Editing a nanobody against a bacterial acyl-CoA thioesterase

The starting design is a 113-residue nanobody that rests its CDR1, CDR2 and part of its framework against helices and loops of a bacterial acyl-CoA thioesterase. All structures and binding effects here come from computation, not measurement.

Target sequence: MSENISFETTIRVRYCEVDKMGVLHHSRYLAYFEIGRTEFLRTSGFSYREFEDARLYLVIVKVSCNYKYPIRYDDVVRVITTLKRMTPAKIEHTYEIWNEDKSILHAAGESTLACVDDTGTLQRIPDFLLNLSYPSPPKSGGD

Starting design: QVQLQESGGGLVQAGGSLRLSCAASGNPFDLKLMGWYRQAPGKEREFVAAIFSSGRPYYADSVKGRFTISRDNAKNTVYLQMNSLKPEDTAVYYCASFVSTYWGQGTQVTVSS

This is the structural model for those sequences.
């Protein structure tokens, strides 16, 4: 029975990200997901620059977000990104956006990535990605 | 079109060492991410190691600490230094381009107990 690997990103909501009522624009939640998943992959030592220099790109195929409670200007939120599944065809993540003390779930979502070349042609996800090692989260009691 | 030629396979006793070489030619972008697969009889092909043209390596967990991948960009050659070999490392080792999904002919590595 394996446990999914997760990563936490902390974000303070900026003035430029909110509407007139001070509420985070719905599209910004997806940008927060992106910050979470890209920083998560970096913890394995992955280099986006080197990958893209080889003309390989990880692209979104599907993304979804359920909005539960509004996020406002200057809130501090915690984006929990979980690696759900990684296969030669797809990388799937789930996301939760919590308030700072994790008492309120603001939003939840999912994404699916695929690998393409510079012509947009689907490529197999290289096997080294399937074999990356991630650091253990500090709160997991040593895992 | 990528051309890959492996060499350096052979028979070695457990605990021994072997160095594989892969001479590569082709489109420079296809050579930016190179490495090795292996396939033992009756088993699926298994990732061993990869290396970017920058020299950044990645390894399968089963070989970490024992194998070292390196490359000489001037010669377009990728190397796999295999130390502390075990009988379970016995396989045909294929040089690969991970960008274009090409494989070489393979070189046999046999580790006797």
């Amino acid at each position: 029975m394996s446990e999914n690997i997760s990563f936490e990103t902390t974000i303070r909501v900026r003035y430029c990200e909110v509407d007139k009522m001070g509420v985070l624009h719905h599209s910004r939640y997806l940008a927060y997901f992106e910050i979470g998943r890209t920083e998560f992959l970096r913890t394995s030592g992955f280099s986006y620059r080197e990958f893209e220099d080889a003309r390989l790109y990880l692209v979104i195929v599907k993304v979804s977000c359920n909005y539960k409670y509004p996020i406002r200007y200057d809130d501090v939120v915690r984006v929990i990104t979980t690696l759900k599944r990684m296969t030669p065809a797809k990388i799937e993540h789930t996301y939760e956006i919590w308030n700072e003390d994790k008492s309120i779930l603001h939003a939840a979502g999912e994404s699916t990535l695929a690998c393409v070349d510079d012509t947009g042609t689907l490529q197999r996800i290289p096997d080294f990605l399937l074999n990356l090692s991630y650091p253990s989260p500090p709160k997991s009691g040593g895992d | 079109q990528v051309q890959l030629q492996e060499s350096g396979g052979g028979l070695v006793q457990a605990g021994g060492s072997l160095r594989l070489s892969c001479a590569a030619s082709g489109n420079p972008f296809d050579l930016k991410l190179m490495g090795w697969y292996r396939q033992a009889p009756g088993k699926e092909r298994e990732f061993v190691a990869a290396i970017f043209s920058s020299g950044r390596p990645y390894y399968a967990d089963s070989v970490k600490g024992r194998f070292t991948i390196s490359r000489d960009n001037a010669k377009n050659t990728v190397y796999l230094q295999m130390n502390s070999l075990k009988p379970e490392d016995t396989a045909v080792y294929y040089c690969a381009s991970f960008v274009s999904t090409y494989w070489g002919q393979g070189t046999q590595v046999t580790v006797s107990s």

Numbering runs sequentially along each chain, without an antibody scheme. The binder's L33, F47, F52 and Y58 gather around target F128, while its F52, S54 and R56 meet target E50. In CDR1, F29 lies against target R55 and K32 forms a salt bridge with target D53. Framework residues Y37 and K64 hydrogen-bond to target D127 and S133, respectively. This design is the first incumbent, the best so far, on which edits are made.

1. Is the S54→D/V99→I variant a stronger binder? Prediction: No, it is far weaker. In the incumbent, S54 in CDR2 hydrogen-bonds to target E50, and V99 in CDR3 just grazes target A54. The variant has no reliable pose to inspect, but an aspartate beside that glutamate may replace a hydrogen bond with repulsion.

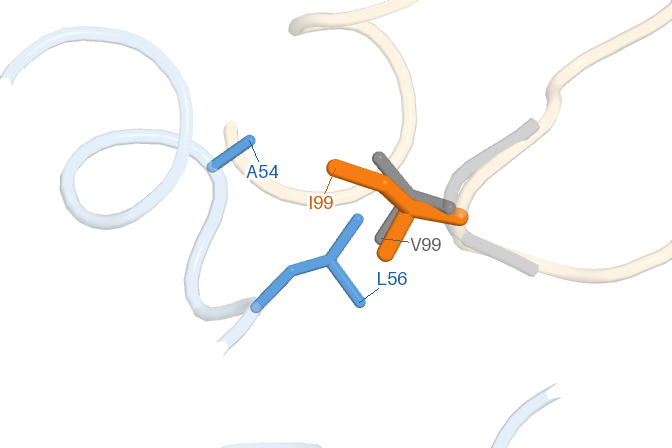
V99→I overlaid on the incumbent's pose near target A54 and L56, with the old side chain gray, the new one orange and target residues blue. Dashes in these pictures mark polar contacts in a single prediction; some don't hold up in repeat predictions, and the text doesn't count them.

2. Does R56→N/F98→N leave binding intact? Prediction: Yes, and it improves it greatly. Binder position 56 trades a salt bridge with target E50 for a hydrogen bond and still packs there. Position 98 makes no lasting contact before or after. Elsewhere, binder S54 settles against target E50, and binder V99 against target L56 and P126. The smaller side chains may allow a closer fit, though neither can be credited alone. Both edits carry forward.

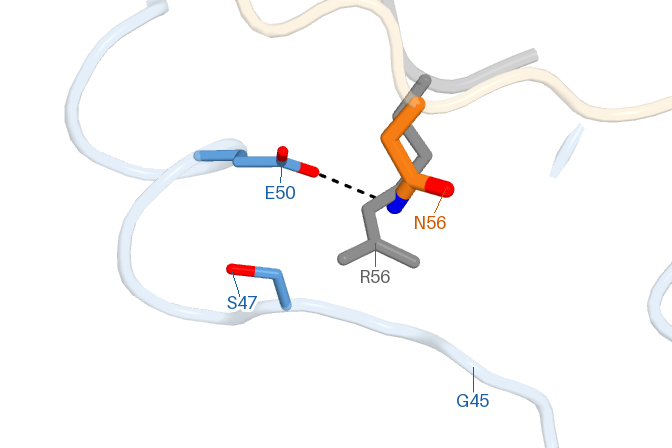
R56→N beside target G45, S47 and E50.

3. Would the S54→T/V99→L variant bind weaker than the incumbent, or stronger? Prediction: Much weaker, most likely. Binder S54 bonds to and packs against target E50, while binder V99 fits against target L56 and P126. Both edits keep the chemistry but add bulk, so crowding is plausible, although the variant cannot be placed with confidence.

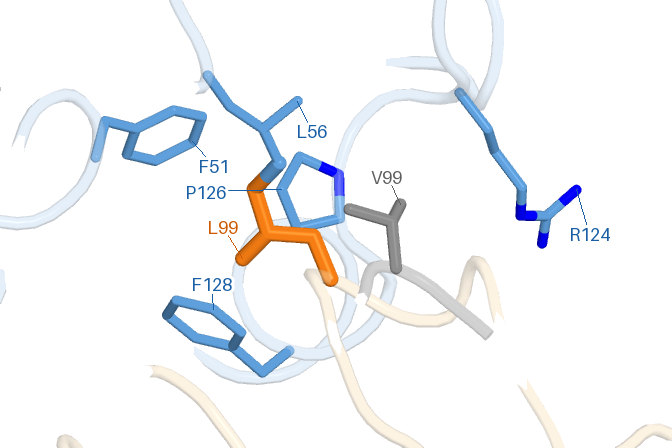
V99→L among target F51, L56, R124, P126 and F128.

4. Any binding benefit from P57→A/Y58→I? Prediction: None, the pair is a liability. In CDR2, P57 has no stable contact, and alanine only brushes target F46. Binder I58 keeps the tyrosine's packing on target F128 and L132 and adds F46 and N131, but cannot hydrogen-bond to the target's G45 backbone. Binder Y37 also loses its bond to target D127, and packing on target E50 thins. These losses apparently outweigh the gains, which include a salt bridge from binder D30 to target R55.

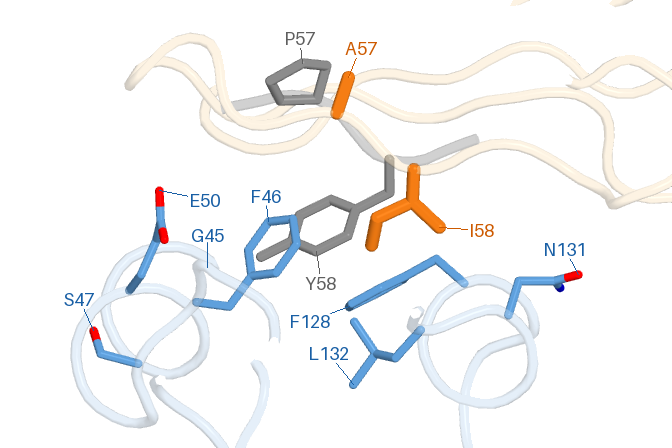
P57→A/Y58→I near target G45, F46, F128, N131 and L132.

5. Is the F29→D/Y58→I variant a stronger binder? Prediction: No, it is a weaker one. Binder position 29 exchanges packing on target R55 for a salt bridge. As in variant 4, binder I58 reaches target F46 while the hydrogen bonds to target G45 and D127 disappear. The repetition casts suspicion on the shared Y58→I edit.

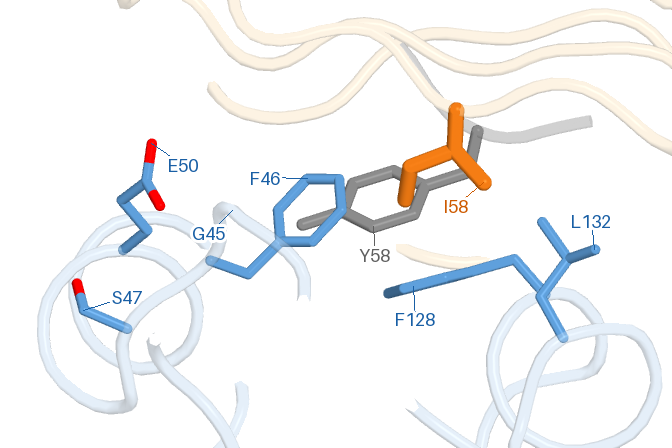
Y58→I near target G45, F46, F128 and L132.

6. Does Y58→I/N98→Y leave binding intact? Prediction: No, it impairs binding severely. The edits remove the hydroxyl that bonds to target G45 and put a ring at a CDR3 position with no steady contact. No trustworthy pose emerges, so contacts cannot explain why this fares worse than the other Y58→I variants.

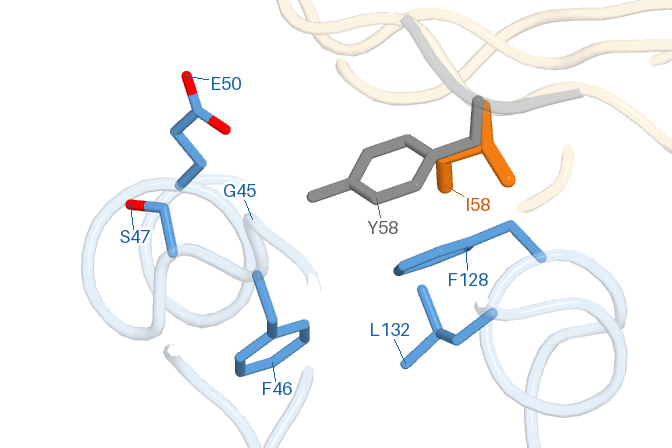
Y58→I overlaid on the incumbent's pose near target G45, F46, F128 and L132.

7. Would the L33→R/N56→S variant bind weaker than the incumbent, or stronger? Prediction: Far weaker, most likely. L33 in CDR1 leans on target F128, and binder N56 bonds to target E50. The variant's placement is uncertain, but arginine would bring charge into a hydrophobic cluster, and serine may be too short to replace asparagine.

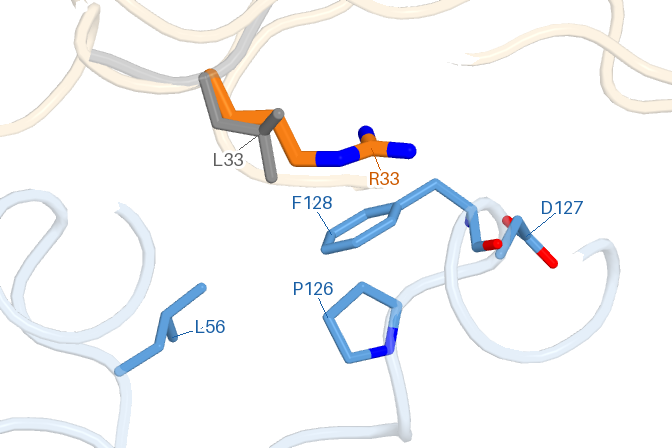
L33→R overlaid on the incumbent's pose near target L56, P126, D127 and F128.

8. Any binding benefit from S54→R/S100→D? Prediction: None, it is a serious liability. Arginine replaces a small hydrogen-bond partner of target E50, and aspartate replaces a CDR3 serine that skims target D127. Excess bulk at the first site and like charges at the second are possible causes, with no dependable pose to confirm either.

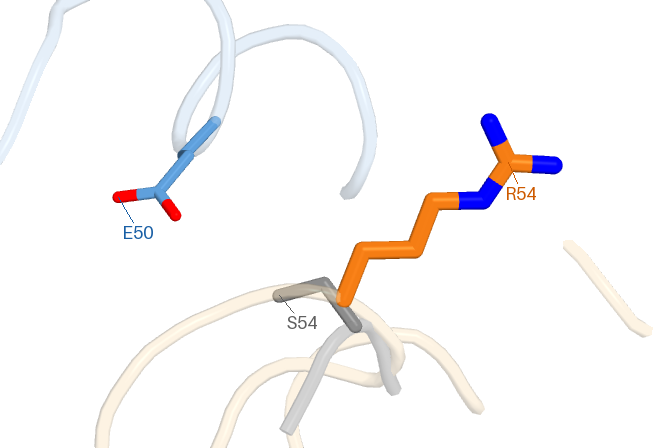
S54→R beside target E50.

9. Is the D30→R/N98→Y variant a stronger binder? Prediction: Yes, stronger. Where binder N98 has no steady partner, tyrosine hydrogen-bonds to the backbone of target R55 and packs against target L56. Position 30 in CDR1 stays unengaged. The ring's longer reach plausibly helps, though the edits are not separated. Binder S54 loses its packing on target E50, and binder K64 its bond to target S133. This variant becomes the incumbent.

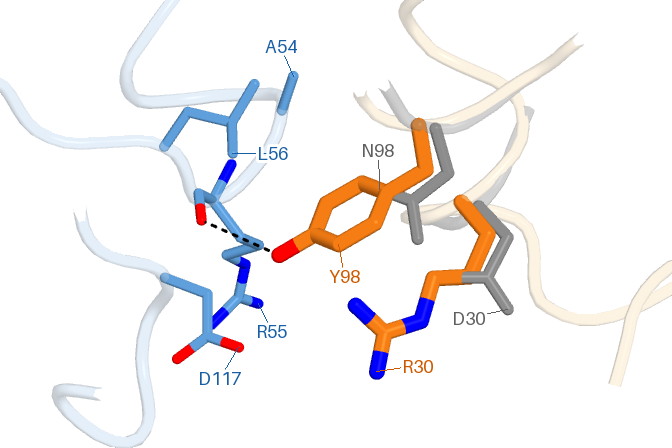
D30→R/N98→Y with target A54, R55, L56 and D117.

10. Does S54→D/Y58→V leave binding intact? Prediction: No, it badly impairs binding. The edits remove the hydroxyls that bond to target E50 and G45, along with a ring that covers target F128 and L132. The variant finds no convincing pose, so charge repulsion and lost packing remain inferences.

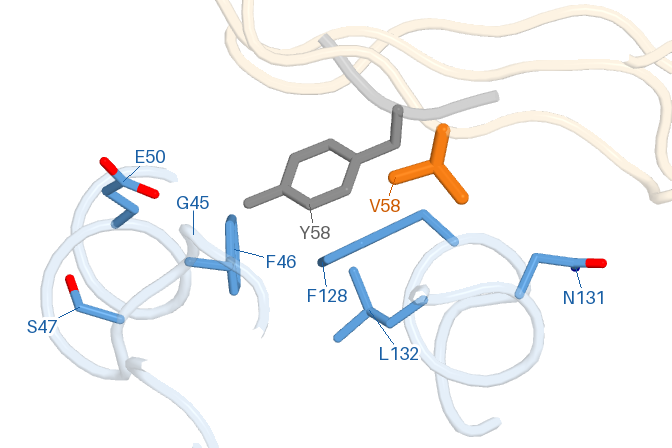
Y58→V near target G45, F46, F128, N131 and L132.

11. Would the F29→L/S54→R variant bind weaker than the incumbent, or stronger? Prediction: Much weaker, most likely. Binder L29 keeps the packing on target R55. Binder R54 forms a salt bridge with target D53 in place of serine's bond to target E50, and binder Y98 slips off target L56. The new charge pair seems a poor substitute for those contacts.

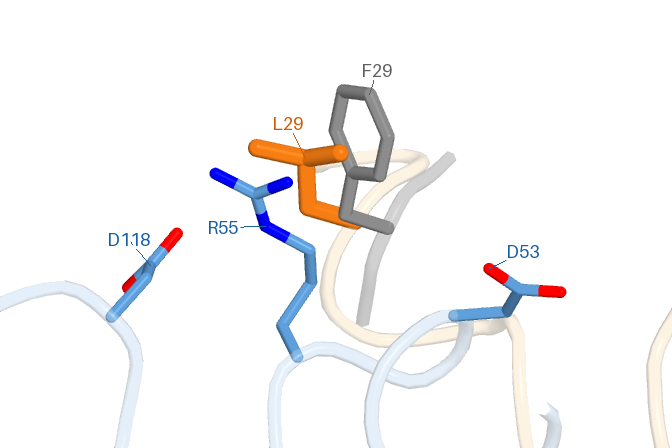
F29→L with target D53, R55 and D118.

12. Any binding benefit from Y58→K/Y98→W? Prediction: None, binding suffers. Binder K58 touches target F46 and L132 but gives up F128 and the G45 bond. Binder W98 moves its backbone partner from target R55 to A54 and packs against target L56, D117 and Q123. That broader CDR3 contact apparently fails to offset the lost ring in CDR2.

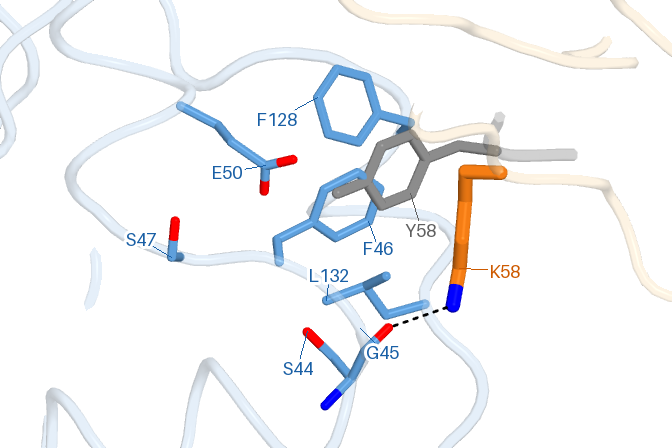
Y58→K near target G45, F46, F128 and L132.

13. Is the Y58→F/S100→D variant a stronger binder? Prediction: No, it binds about as well, and the incumbent stays. Binder F58 loses the hydrogen bond but still covers target F128 and L132, and packs against target G45 and F46. This suggests the ring matters more than its hydroxyl. Binder D100 gains a salt bridge with target R124 but sits near the negative target D127, effects that may cancel.

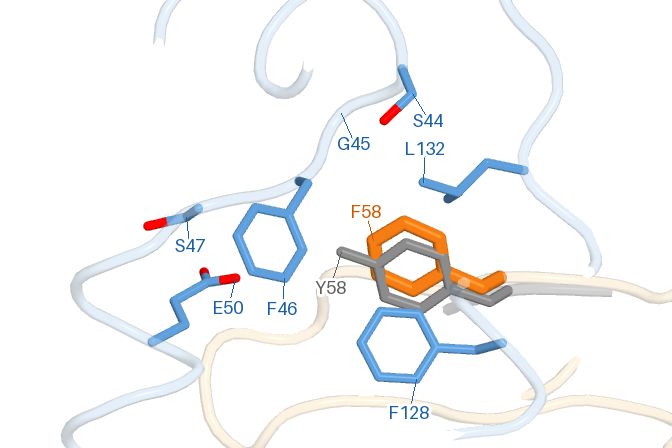
Y58→F near target G45, F46, F128 and L132.

14. Does F29→D/V99→S leave binding intact? Prediction: Yes, and it improves it. Binder D29 keeps the packing on target R55 and adds a salt bridge. Binder S99 retains target P126 but releases target L56 and Q123. Meanwhile, binder R30 pairs with target D118, and binder K32 bonds to the backbone of target D53, though it also nears the positive R55. Better overall charge matching along CDR1 may explain the gain. Both edits carry forward.

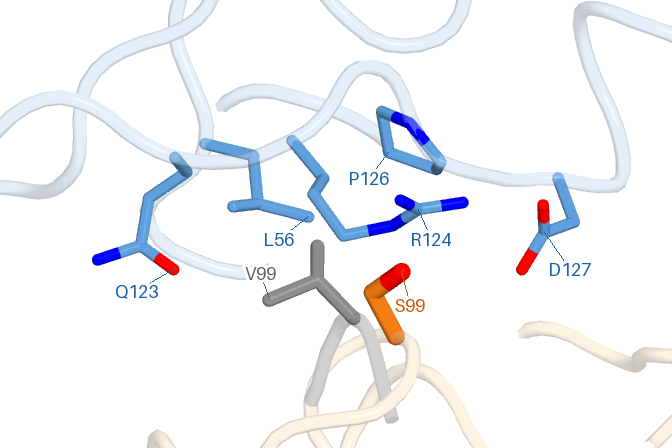
V99→S among target L56, Q123, R124, P126 and D127.

15. Would the R30→Y/N56→G variant bind weaker than the incumbent, or stronger? Prediction: Far weaker, most likely. Binder Y30 forfeits the salt bridge with target D118 and hardly reaches target R55. Binder G56 loses asparagine's hydrogen bonds to target E50 and the G45 backbone. Removing two polar anchors probably costs more than binder S99 recovers at target L56 and R124.

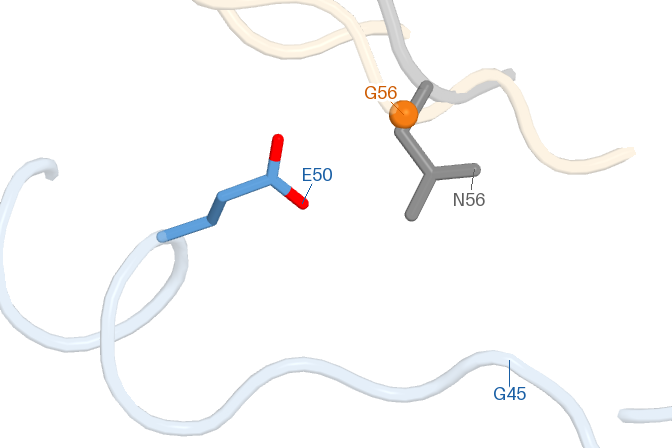
N56→G beside target G45 and E50.

16. Any binding benefit from L33→F/S54→G? Prediction: None, it is a major liability. Binder F33 keeps target F128 and adds P126, while binder G54 bonds to target E50 through its backbone. However, binder K32 loses its backbone bond to target D53, and binder N56 its packing on target E50. A bulkier core residue or a more flexible CDR2 may be responsible, but these modest contact changes do not explain so large a drop.

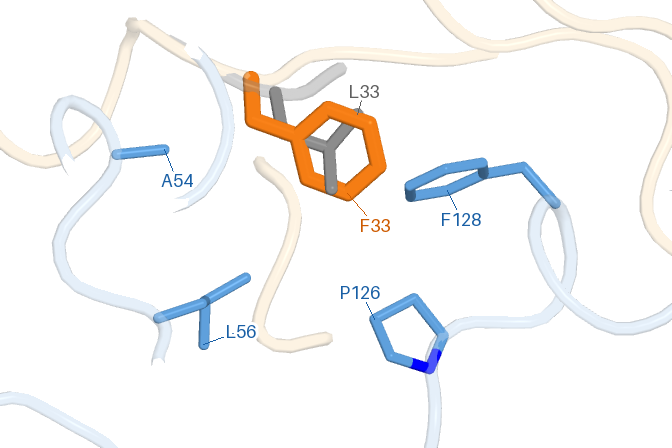
L33→F among target A54, L56, P126 and F128.

17. Is the L33→I/Y98→Q variant a stronger binder? Prediction: No, it is far weaker. Binder I33 still meets target F128 and adds A54. Binder Q98 bonds to the backbone of target A54 instead of R55 and lacks the ring's packing on target R55, L56 and D117. The salt bridge from binder R30 to target D118 also goes. Lost aromatic packing is a likely contributor.

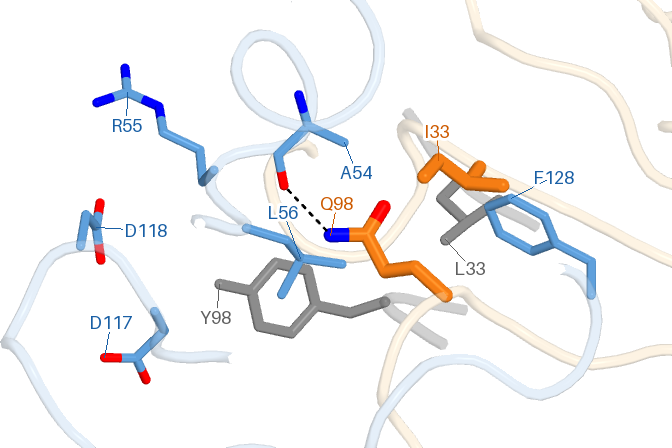
L33→I/Y98→Q with target A54, R55, L56, D117, D118 and F128.

The best design overall is variant 14, which differs from the start by F29→D/D30→R/R56→N/F98→Y/V99→S. It is predicted to bind far better than the starting design, with a confidently modelled interface.

Final design: QVQLQESGGGLVQAGGSLRLSCAASGNPDRLKLMGWYRQAPGKEREFVAAIFSSGNPYYADSVKGRFTISRDNAKNTVYLQMNSLKPEDTAVYYCASYSSTYWGQGTQVTVSS

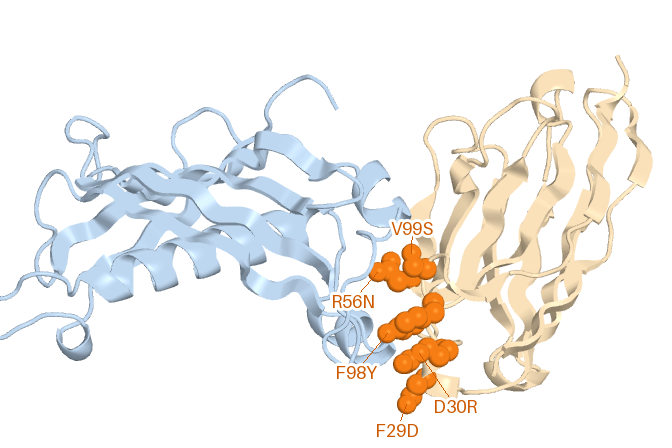
The whole final complex, with the target pale blue, the binder pale orange and side chains that differ from the start as orange spheres.

For this target, the predictions favor a hydrophobic cluster around its F128, built from binder L33, F47, F52 and a tyrosine or phenylalanine at 58. At target E50 they favor compact, neutral hydrogen-bond donors, binder S54 and N56. Along CDR1 they favor complementary charges: D29, R30 and K32 facing target R55, D118 and D53, respectively. In CDR3 they favor a tyrosine at 98 that reaches target R55 and L56, followed by a small residue against target P126. Framework Y37 keeps its hydrogen bond to target D127 in every incumbent.

The predictions disfavor replacing binder S54 or L33, removing the ring at 58, shortening N56, enlarging position 99 beyond valine, or trading Y98 for glutamine. Because every variant carries two edits, these preferences are inferred from patterns and are best supported at binder positions 54 and 58.